# Minibinder design against the putative HNH nuclease YajD from Bacillota

Target sequence: MNLYKTPKWIRKRIVILKRDEYMCRECKRYGKTTAATTVHHVIPVEKDLKLAFVNNNLLSLCASCHDAMHDRITNELTALGSLWVTRLGLSPHLEK

Starting binder: GEEEDEEELTIEDLRREARIAAKSPKAIKEFRKSFKLYPREDVIEVLEEVLAEMKAKGYPEENIALIEAALAEAKQ

Here is the predicted structure of the unmutated complex.
């Protein structure tokens, strides 16, 4: 089932955008006001499904910043994406 | 999270989403996914409002056409 097409996700996305005042949180760190259009999973759904709808794991981003959070070819988190894991106090629990 | 508030979405939420989305064709596509979360009458009202604003402010014709298509579909 494609999580991103479910009504539950579509509602959650709007809730997170509202929480973040429709502003890209990465750009905000640099003093820029950029509209967010995407909600990013800091810990990817593939790595921990239990965090898919956890508000602390969800981050409003503009398209450019979202693209910078993972490698388009490998789909692995970049250094930038991994910093958000640390910043939000998340634990990428993958190999237990 | 999962025990989060079931905060009711309002027509103002839809208006804000529409205003942001109107600025790019890709964002309009995502915006259309949310229509089923709102009463049909609210969707029609917001689409008519944002379309009028886009035309008054001279938004790109492609963006206007996408909103017009969404409005026509919502009225069916």
């Amino acid at each position: 089932m494609n999580l991103y097409k479910t009504p539950k996700w579509i509602r959650k996305r709007i809730v997170i955008l509202k929480r973040d005042e429709y502003m890209c949180r990465e750009c905000k760190r640099y003093g820029k006001t950029t509209a967010a259009t995407t909600v990013h999973h800091v810990i990817p759904v593939e790595k921990d499904l239990k965090l898919a709808f956890v508000n602390n794991n969800l981050l409003s981003l503009c398209a450019s910043c979202h693209d910078a959070m993972h490698d388009r070819i490998t789909n692995e988190l970049t250094a930038l994406g991994s910093l958000w894991v640390t910043r939000l106090g998340l634990s990428p629990h993958l190999e237990k | 999270g999962e025990e989060e508030d079931e905060e009711e979405l309002t027509i103002e939420d839809l208006r804000r989403e529409a205003r942001i989305a109107a600025k790019s064709p890709k964002a309009i596509k995502e915006f259309r996914k949310s229509f089923k979360l709102y009463p049909r009458e609210d969707v029609i009202e917001v689409l008519e409002e944002v379309l009028a604003e886009m035309k008054a402010k001279g938004y790109p014709e492609e963006n206007i056409a996408l909103i017009e298509a969404a409005l026509a579909e919502a009225k069916q």

Every structure and effect described here came from a prediction, and none was measured.

## E4D + R16L + L37F

The variant E4D + R16L + L37F was a poorer predicted binder than the starting design, which remained the baseline. In helix 1, the binder's Arg16 had packed against the target's Glu21 and Tyr22 and hydrogen-bonded to the Glu21 backbone, something a leucine side chain cannot do. Leu37 in helix 2 had rested on target Ile10 and Arg11, while the loop residue Glu4 only grazed Lys12. The variant had no reliable pose, leaving the cause open.

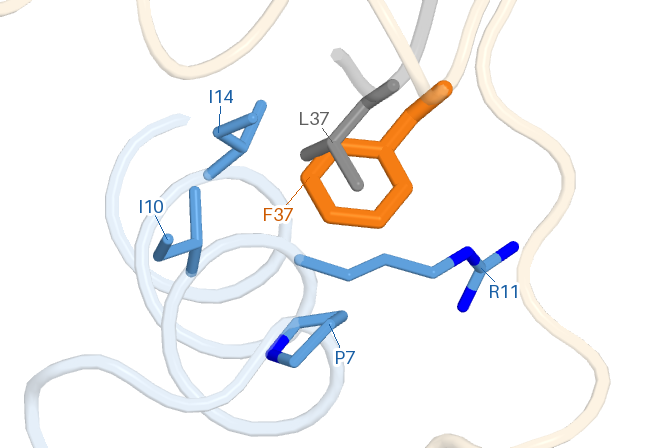
L37F beside target Pro7, Ile10, Arg11 and Ile14, with the old side chain gray, the new one orange and target residues blue. In every panel, a dashed line is a polar contact in that particular model; the text counts only contacts that most of the models share.

## I20L + A21Y + L37F

I20L + A21Y + L37F was predicted to diminish binding. The binder's Ile20 had packed on target Tyr22 and Ala35, whereas neighboring Ala21 made no lasting contact. Leucine keeps the hydrophobicity of isoleucine but branches differently, which might have spoiled the fit. Without a dependable pose, that could not be separated from the effects of the two aromatic replacements.

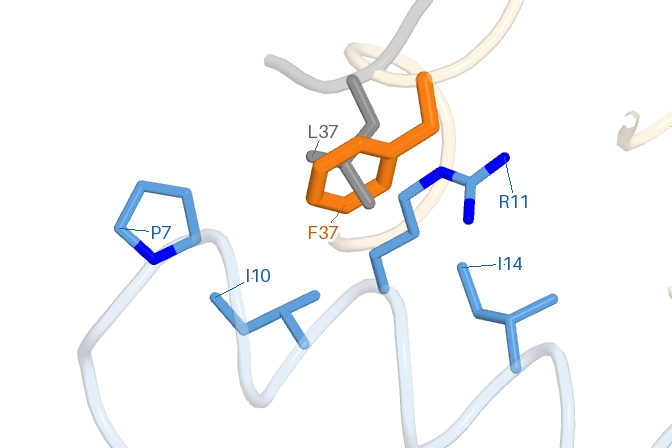
L37F with target Pro7, Ile10, Arg11 and Ile14.

## E30M + S34V + L37F

By the score, E30M + S34V + L37F was far inferior to the baseline. All three replacements lay in helix 2, where Glu30 had packed against target Arg13 and Ser34 had brushed Ile10 and Ile14. Removing an acid beside an arginine may have been costly, and valine favors helices only weakly, but the placement was too uncertain to confirm either idea.

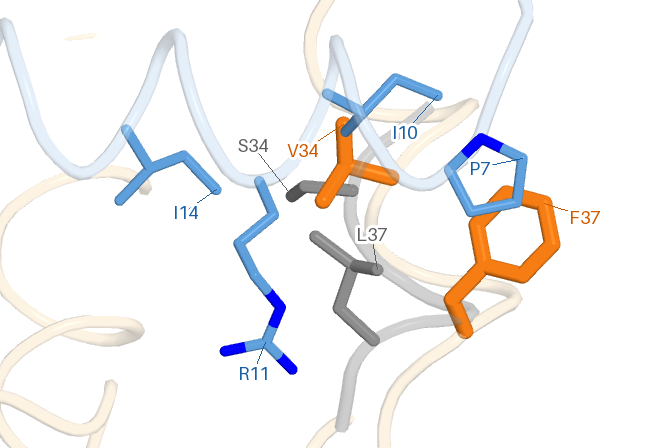
L37F and S34V overlaid on the earlier pose, near target Ile10, Arg11 and Ile14.

## E17Q + A21Y

E17Q + A21Y was predicted to boost binding greatly and became the baseline. In helix 1, Glu17 had formed a salt bridge with target Arg13 and packed on Ile14; the neutral Gln17 lay against Tyr22 instead. Tyr21 reached where alanine could not, packing on target Ala35 and Ala36 and hydrogen-bonding to the Ala36 backbone.

The pose shifted. Binder Glu8 gained a backbone hydrogen bond to Lys18, Ile20 reached Met23, and Glu30 met Thr37, while the contacts of binder Glu2 with Lys8 and Leu37 with Arg11 were lost. Tyr21 plausibly supplied a new anchor, but A21Y had also appeared in a poorer variant, so the credit belonged to the pair.

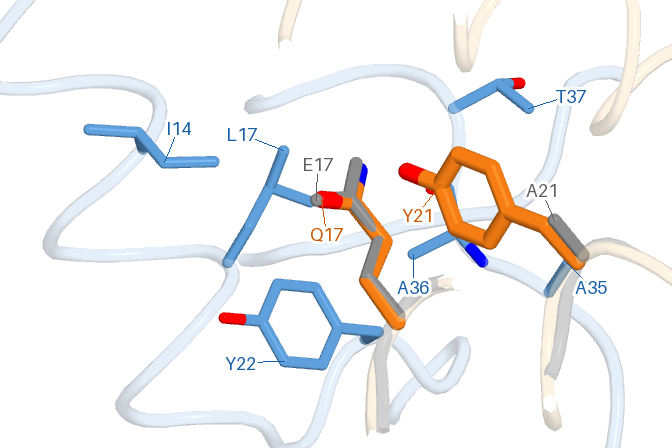
E17Q and A21Y near target Ile14, Tyr22, Ala35 and Ala36, with the old binder overlaid on the new pose.

## E8D + I20Y

E8D + I20Y was predicted to be strongly deleterious, and no trustworthy pose emerged. Binder Ile20 had nestled against target Tyr22, Met23 and Ala35, a site that tyrosine may have overfilled. Shortening Glu8 seemed a less likely cause, since its bond to target Lys18 involved backbone.

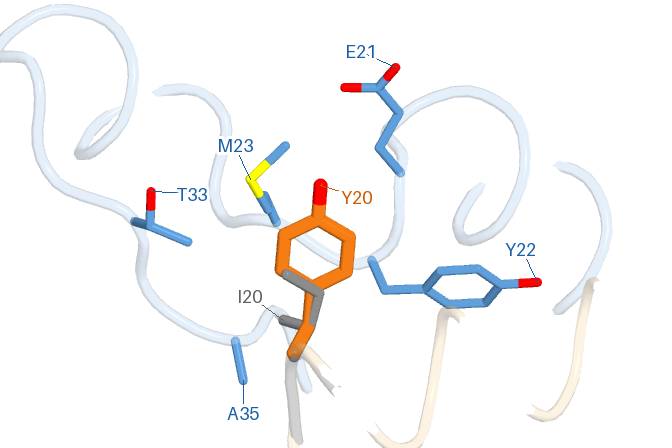
I20Y overlaid on the earlier pose, among target Tyr22, Met23 and Ala35.

## E7D + Q17F

The variant carrying E7D + Q17F was a much poorer predicted binder. The binder's Glu7 had only skimmed target Arg11 and Val15, while Gln17 packed on Tyr22. Phenylalanine could in principle stack with that tyrosine, but the complex was poorly defined, perhaps because the rigid ring did not fit.

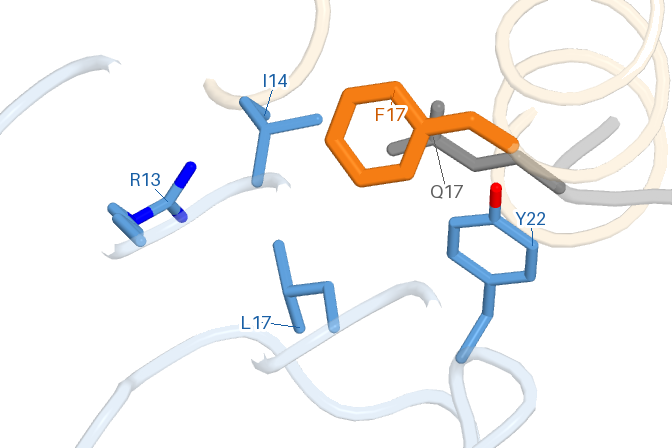
Q17F with target Arg13, Ile14, Leu17 and Tyr22.

## E2S + R16F + Q17F

A large drop in predicted binding followed E2S + R16F + Q17F. Binder Glu2 had made only glancing contact with target Asn55, but Arg16 and Gln17 had both leaned on Tyr22. Two adjacent rings in place of flexible polar chains may have crowded it, although no credible pose was available to show this.

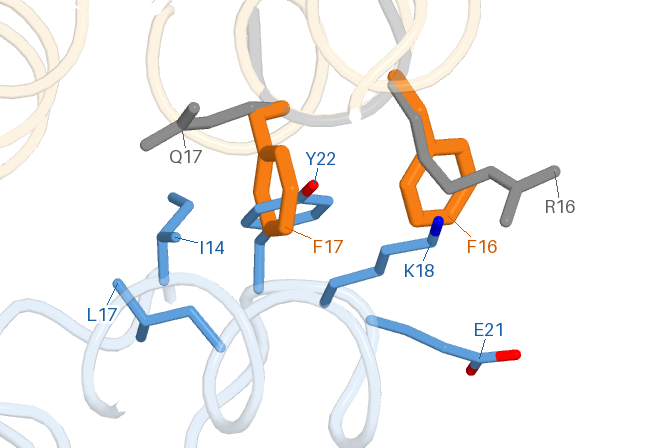
Q17F and R16F overlaid on the earlier pose, near target Lys18, Glu21 and Tyr22.

## Y21F + S34W

Y21F + S34W scored as far inferior, with no settled pose. Phenylalanine kept the ring of binder Tyr21 but lacked the hydroxyl that presumably bonded to the target's Ala36 backbone. Tryptophan added considerable bulk where Ser34 had just reached target Ile14. Either change could have been responsible.

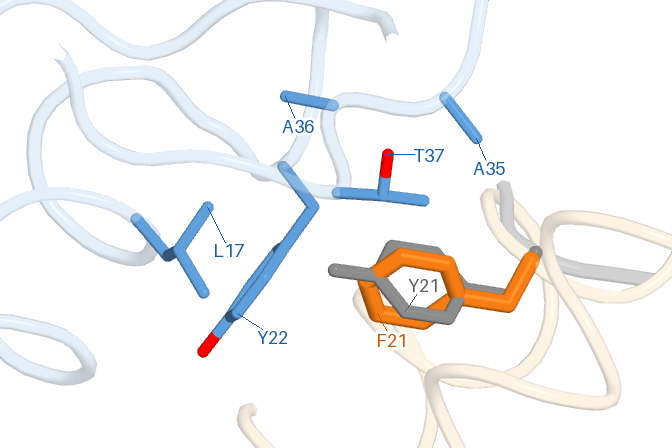
Y21F overlaid on the earlier pose, beside target Ala35, Ala36 and Thr37.

## E7A + Q17L

E7A + Q17L was predicted to diminish binding sharply. Locally it looked reasonable: Ala7 made a backbone hydrogen bond to target Arg11, and Leu17 packed on Ile14 as well as Tyr22. However, the binder moved. Its Asp13 gained a hydrogen bond to target Tyr22, and its Tyr21 turned to Arg13, giving up packing on Ala35 and the bond to Ala36. Ile20 also lost target Met23. The new contacts apparently did not compensate for those lost along the target's loops.

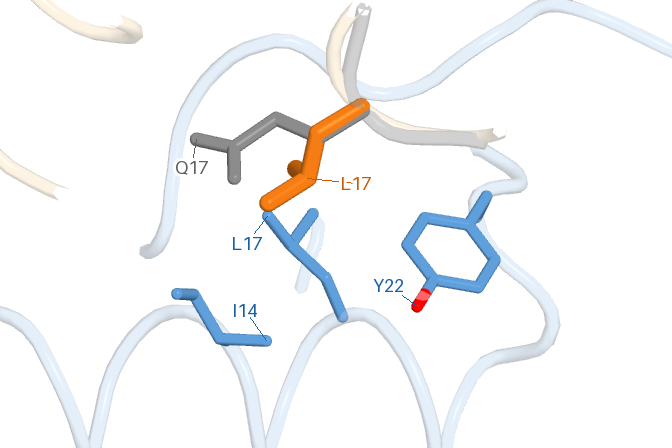
Q17L near target Ile14, Leu17 and Tyr22, with the old binder overlaid on the new pose.

## T10D + R16K + Y21A

The combination T10D + R16K + Y21A was predicted to be highly deleterious. Binder position 10 had no stable contact before or after, and Lys16 still packed on target Tyr22. Ala21, though, retained none of the tyrosine's contacts. In the shifted pose, binder Gln17, Lys33 and Leu37 picked up target Ile14, Ile10 and Arg11, respectively, while Ile20 lost Met23, Glu30 lost Thr37 and Leu37 lost Ile14. Removing Tyr21 was the likeliest cause, though it was not tested alone.

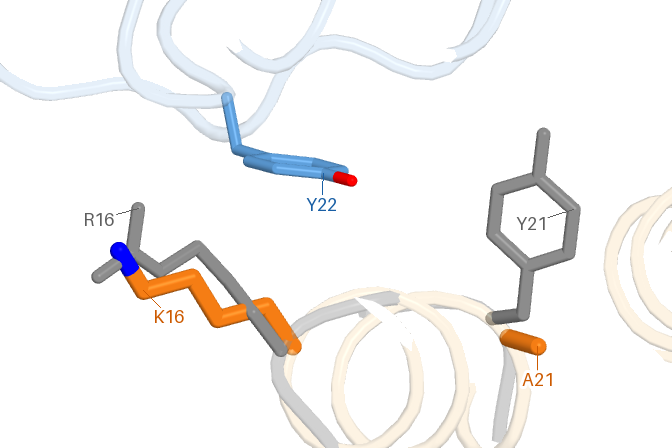
Y21A and R16K with target Tyr22, the old binder overlaid on the new pose.

## E2D + E8A + L9K

Predicted binding fell steeply with E2D + E8A + L9K, and the binder's position became uncertain. In its N-terminal loop, Leu9 had covered target Ile14, and Glu8 had made the backbone bond to Lys18. Lysine put a positive charge at a hydrophobic contact on an already basic target helix, and losing Glu8 may have worsened the mismatch.

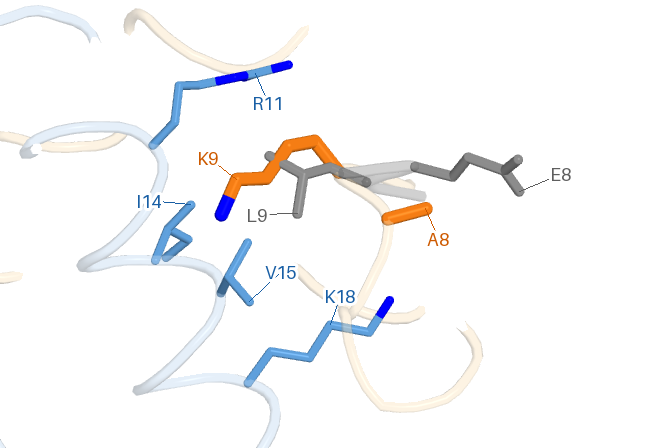
L9K and E8A overlaid on the earlier pose, by target Arg11, Ile14, Val15 and Lys18.

## L9W + D13E

L9W + D13E gave a far poorer predicted binder that lacked a convincing pose. Tryptophan may have been too large for the place of binder Leu9 against target Ile14. Asp13 in helix 1 had packed on target Lys18 and formed a salt bridge with it; glutamate preserved the charge but lengthened the reach.

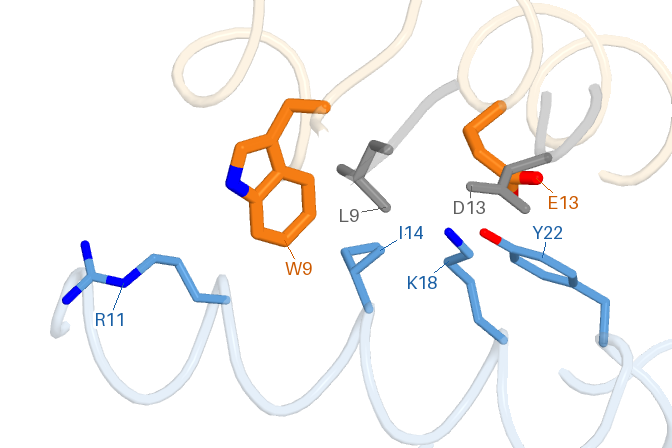
L9W and D13E with target Arg11, Ile14, Lys18 and Tyr22.

## E7W + Q17L + E30H

The score placed E7W + Q17L + E30H far below the baseline, and the complex could not be modelled reliably. Binder Glu30 had paired with target Arg13 and packed on Thr37, and histidine could not supply its negative charge. The variant also removed the acid at position 7, near target Arg11, and repeated Q17L, so several explanations remained possible.

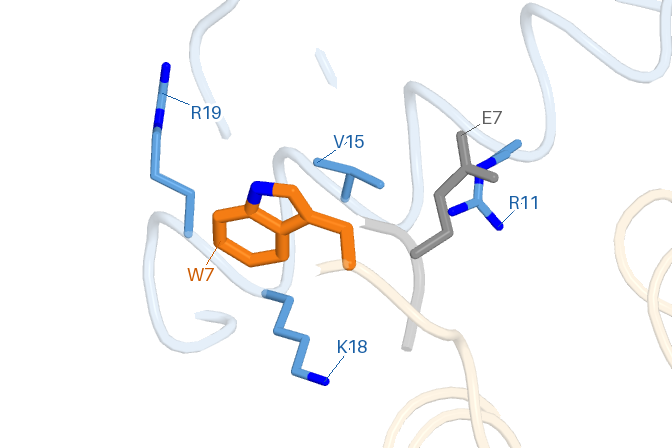
E7W beside target Arg11, Val15, Lys18 and Arg19.

## I20E + A27I

I20E + A27I was predicted to diminish binding severely. Glutamate brought a charge into the largely nonpolar contact of binder Ile20 with target Tyr22, Met23 and Ala35, probably at a desolvation cost. Isoleucine enlarged Ala27 in helix 2, which had lightly touched target Ala35 and Thr37. No firm pose distinguished the two effects.

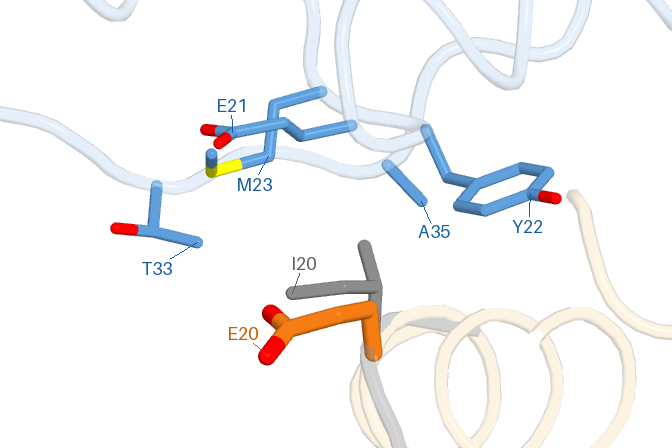
I20E overlaid on the earlier pose, near target Glu21, Tyr22, Met23 and Ala35.

## L9V + D13F + K26T

L9V + D13F + K26T proved markedly inferior by the score and yielded no clear binding mode. Phenylalanine could not keep the salt bridge from binder Asp13 to target Lys18, and valine may have fallen short of target Ile14. Binder Lys26 had merely grazed target Thr37, making its replacement a less obvious cause.

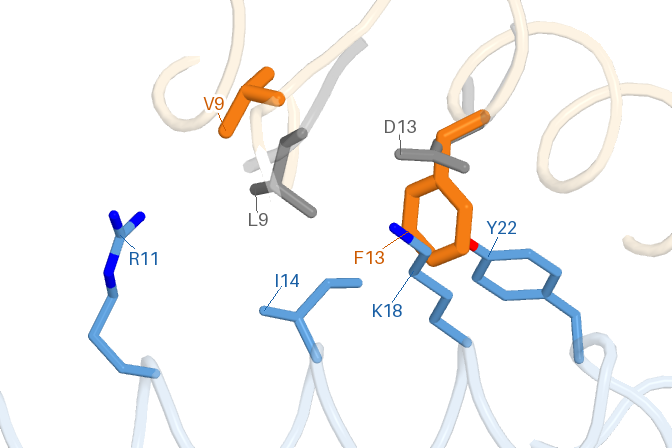
D13F and L9V overlaid on the earlier pose, with target Arg11, Ile14, Lys18 and Tyr22.

## E8N + A27L

E8N + A27L was predicted to be deleterious. Binder Asn8 kept the backbone hydrogen bond to target Lys18, though without the negative charge. Leu27 packed on target Ala35 more fully than alanine had, but binder Tyr21 lost its own contact with that residue, suggesting that the two side chains competed for space.

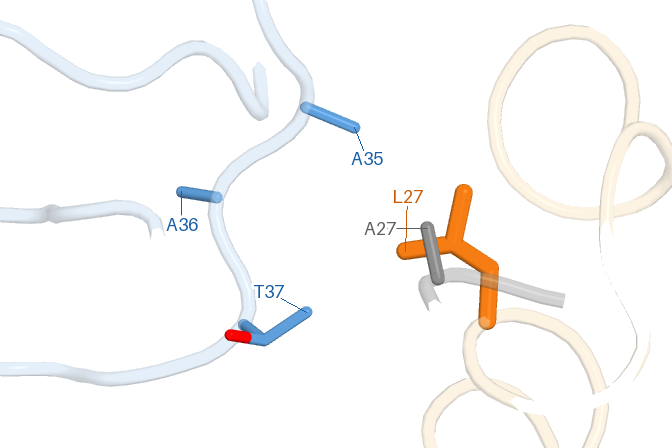
A27L with target Ala35, Ala36 and Thr37.

## E4D + K33F + L37F

E4D + K33F + L37F was predicted to boost binding and replaced the baseline. Binder Leu37 had packed only on target Ile14, whereas the broader Phe37 spanned Ile10, Arg11 and Ile14. Asp4 came lightly into contact with target Lys12, Val15 and Asn55, and position 33 had no persistent contact as either residue. Elsewhere, binder Asp5 gained a salt bridge to Lys12 and Tyr21 reached Thr37, while Glu30 lost its salt bridge to Arg13.

Phe37 offered the most direct explanation. Yet L37F had appeared in three poorer variants of the starting design, so any benefit probably depended on the pose or the accompanying replacements.

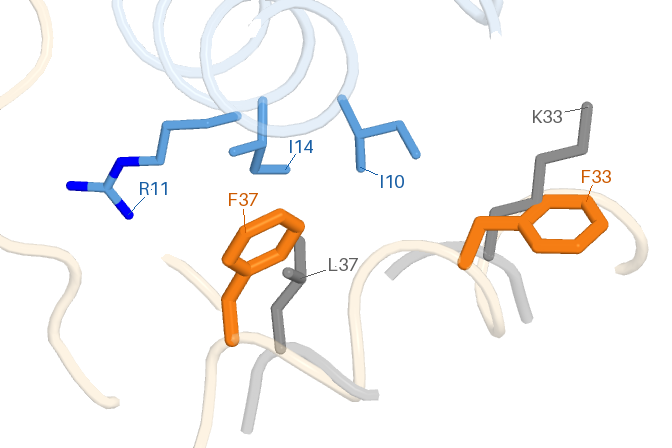
L37F and K33F with target Ile10, Arg11 and Ile14.

## The resulting design

The best design carried E4D + E17Q + A21Y + K33F + L37F. It was a far better predicted binder than the start, with a confidently modelled interface.

Final binder: GEEDDEEELTIEDLRRQARIYAKSPKAIKEFRFSFKFYPREDVIEVLEEVLAEMKAKGYPEENIALIEAALAEAKQ

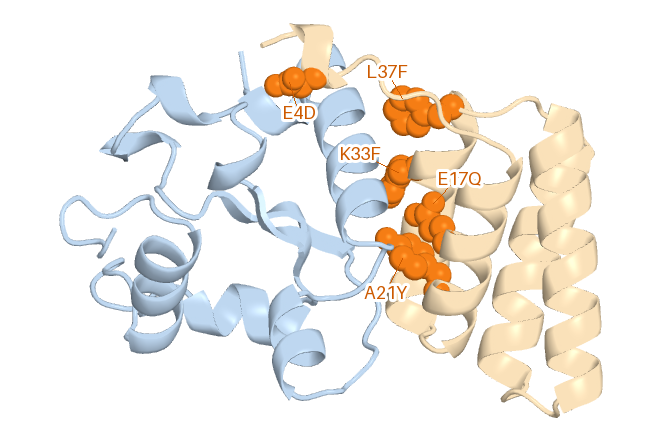
The final complex, with the target pale blue, the binder pale orange and side chains that differ from the start as orange spheres.

## What the predictions favor

The predictions favored an acidic binder segment along the target's basic helix. Binder Asp5 paired with Lys12, Glu7 and Asp13 paired with Lys18, and Glu7 and Glu8 made backbone hydrogen bonds to Arg11 and Lys18, respectively. The nonpolar surface of that helix suited leucine at binder position 9, against Ile14, and in the final pose phenylalanine at 37, across Ile10, Arg11 and Ile14.

At the target's loops, the preferred arrangement had binder Arg16 and Gln17 against Tyr22, and the compact hydrophobic Ile20 against Tyr22, Met23 and Ala35. Tyrosine at 21 provided both a ring to pack from Ala35 to Thr37 and a hydrogen bond to the Ala36 backbone, with binder Glu30 also resting on Thr37.

Variants fared worse in the predictions when they replaced binder Leu9, Asp13, Arg16, Ile20 or Tyr21, put hydrophobic residues at 17, enlarged Ala27 or Ser34, or removed acids at 7, 8 or 30. Every variant combined replacements, so these cautions remain inferences about the individual positions.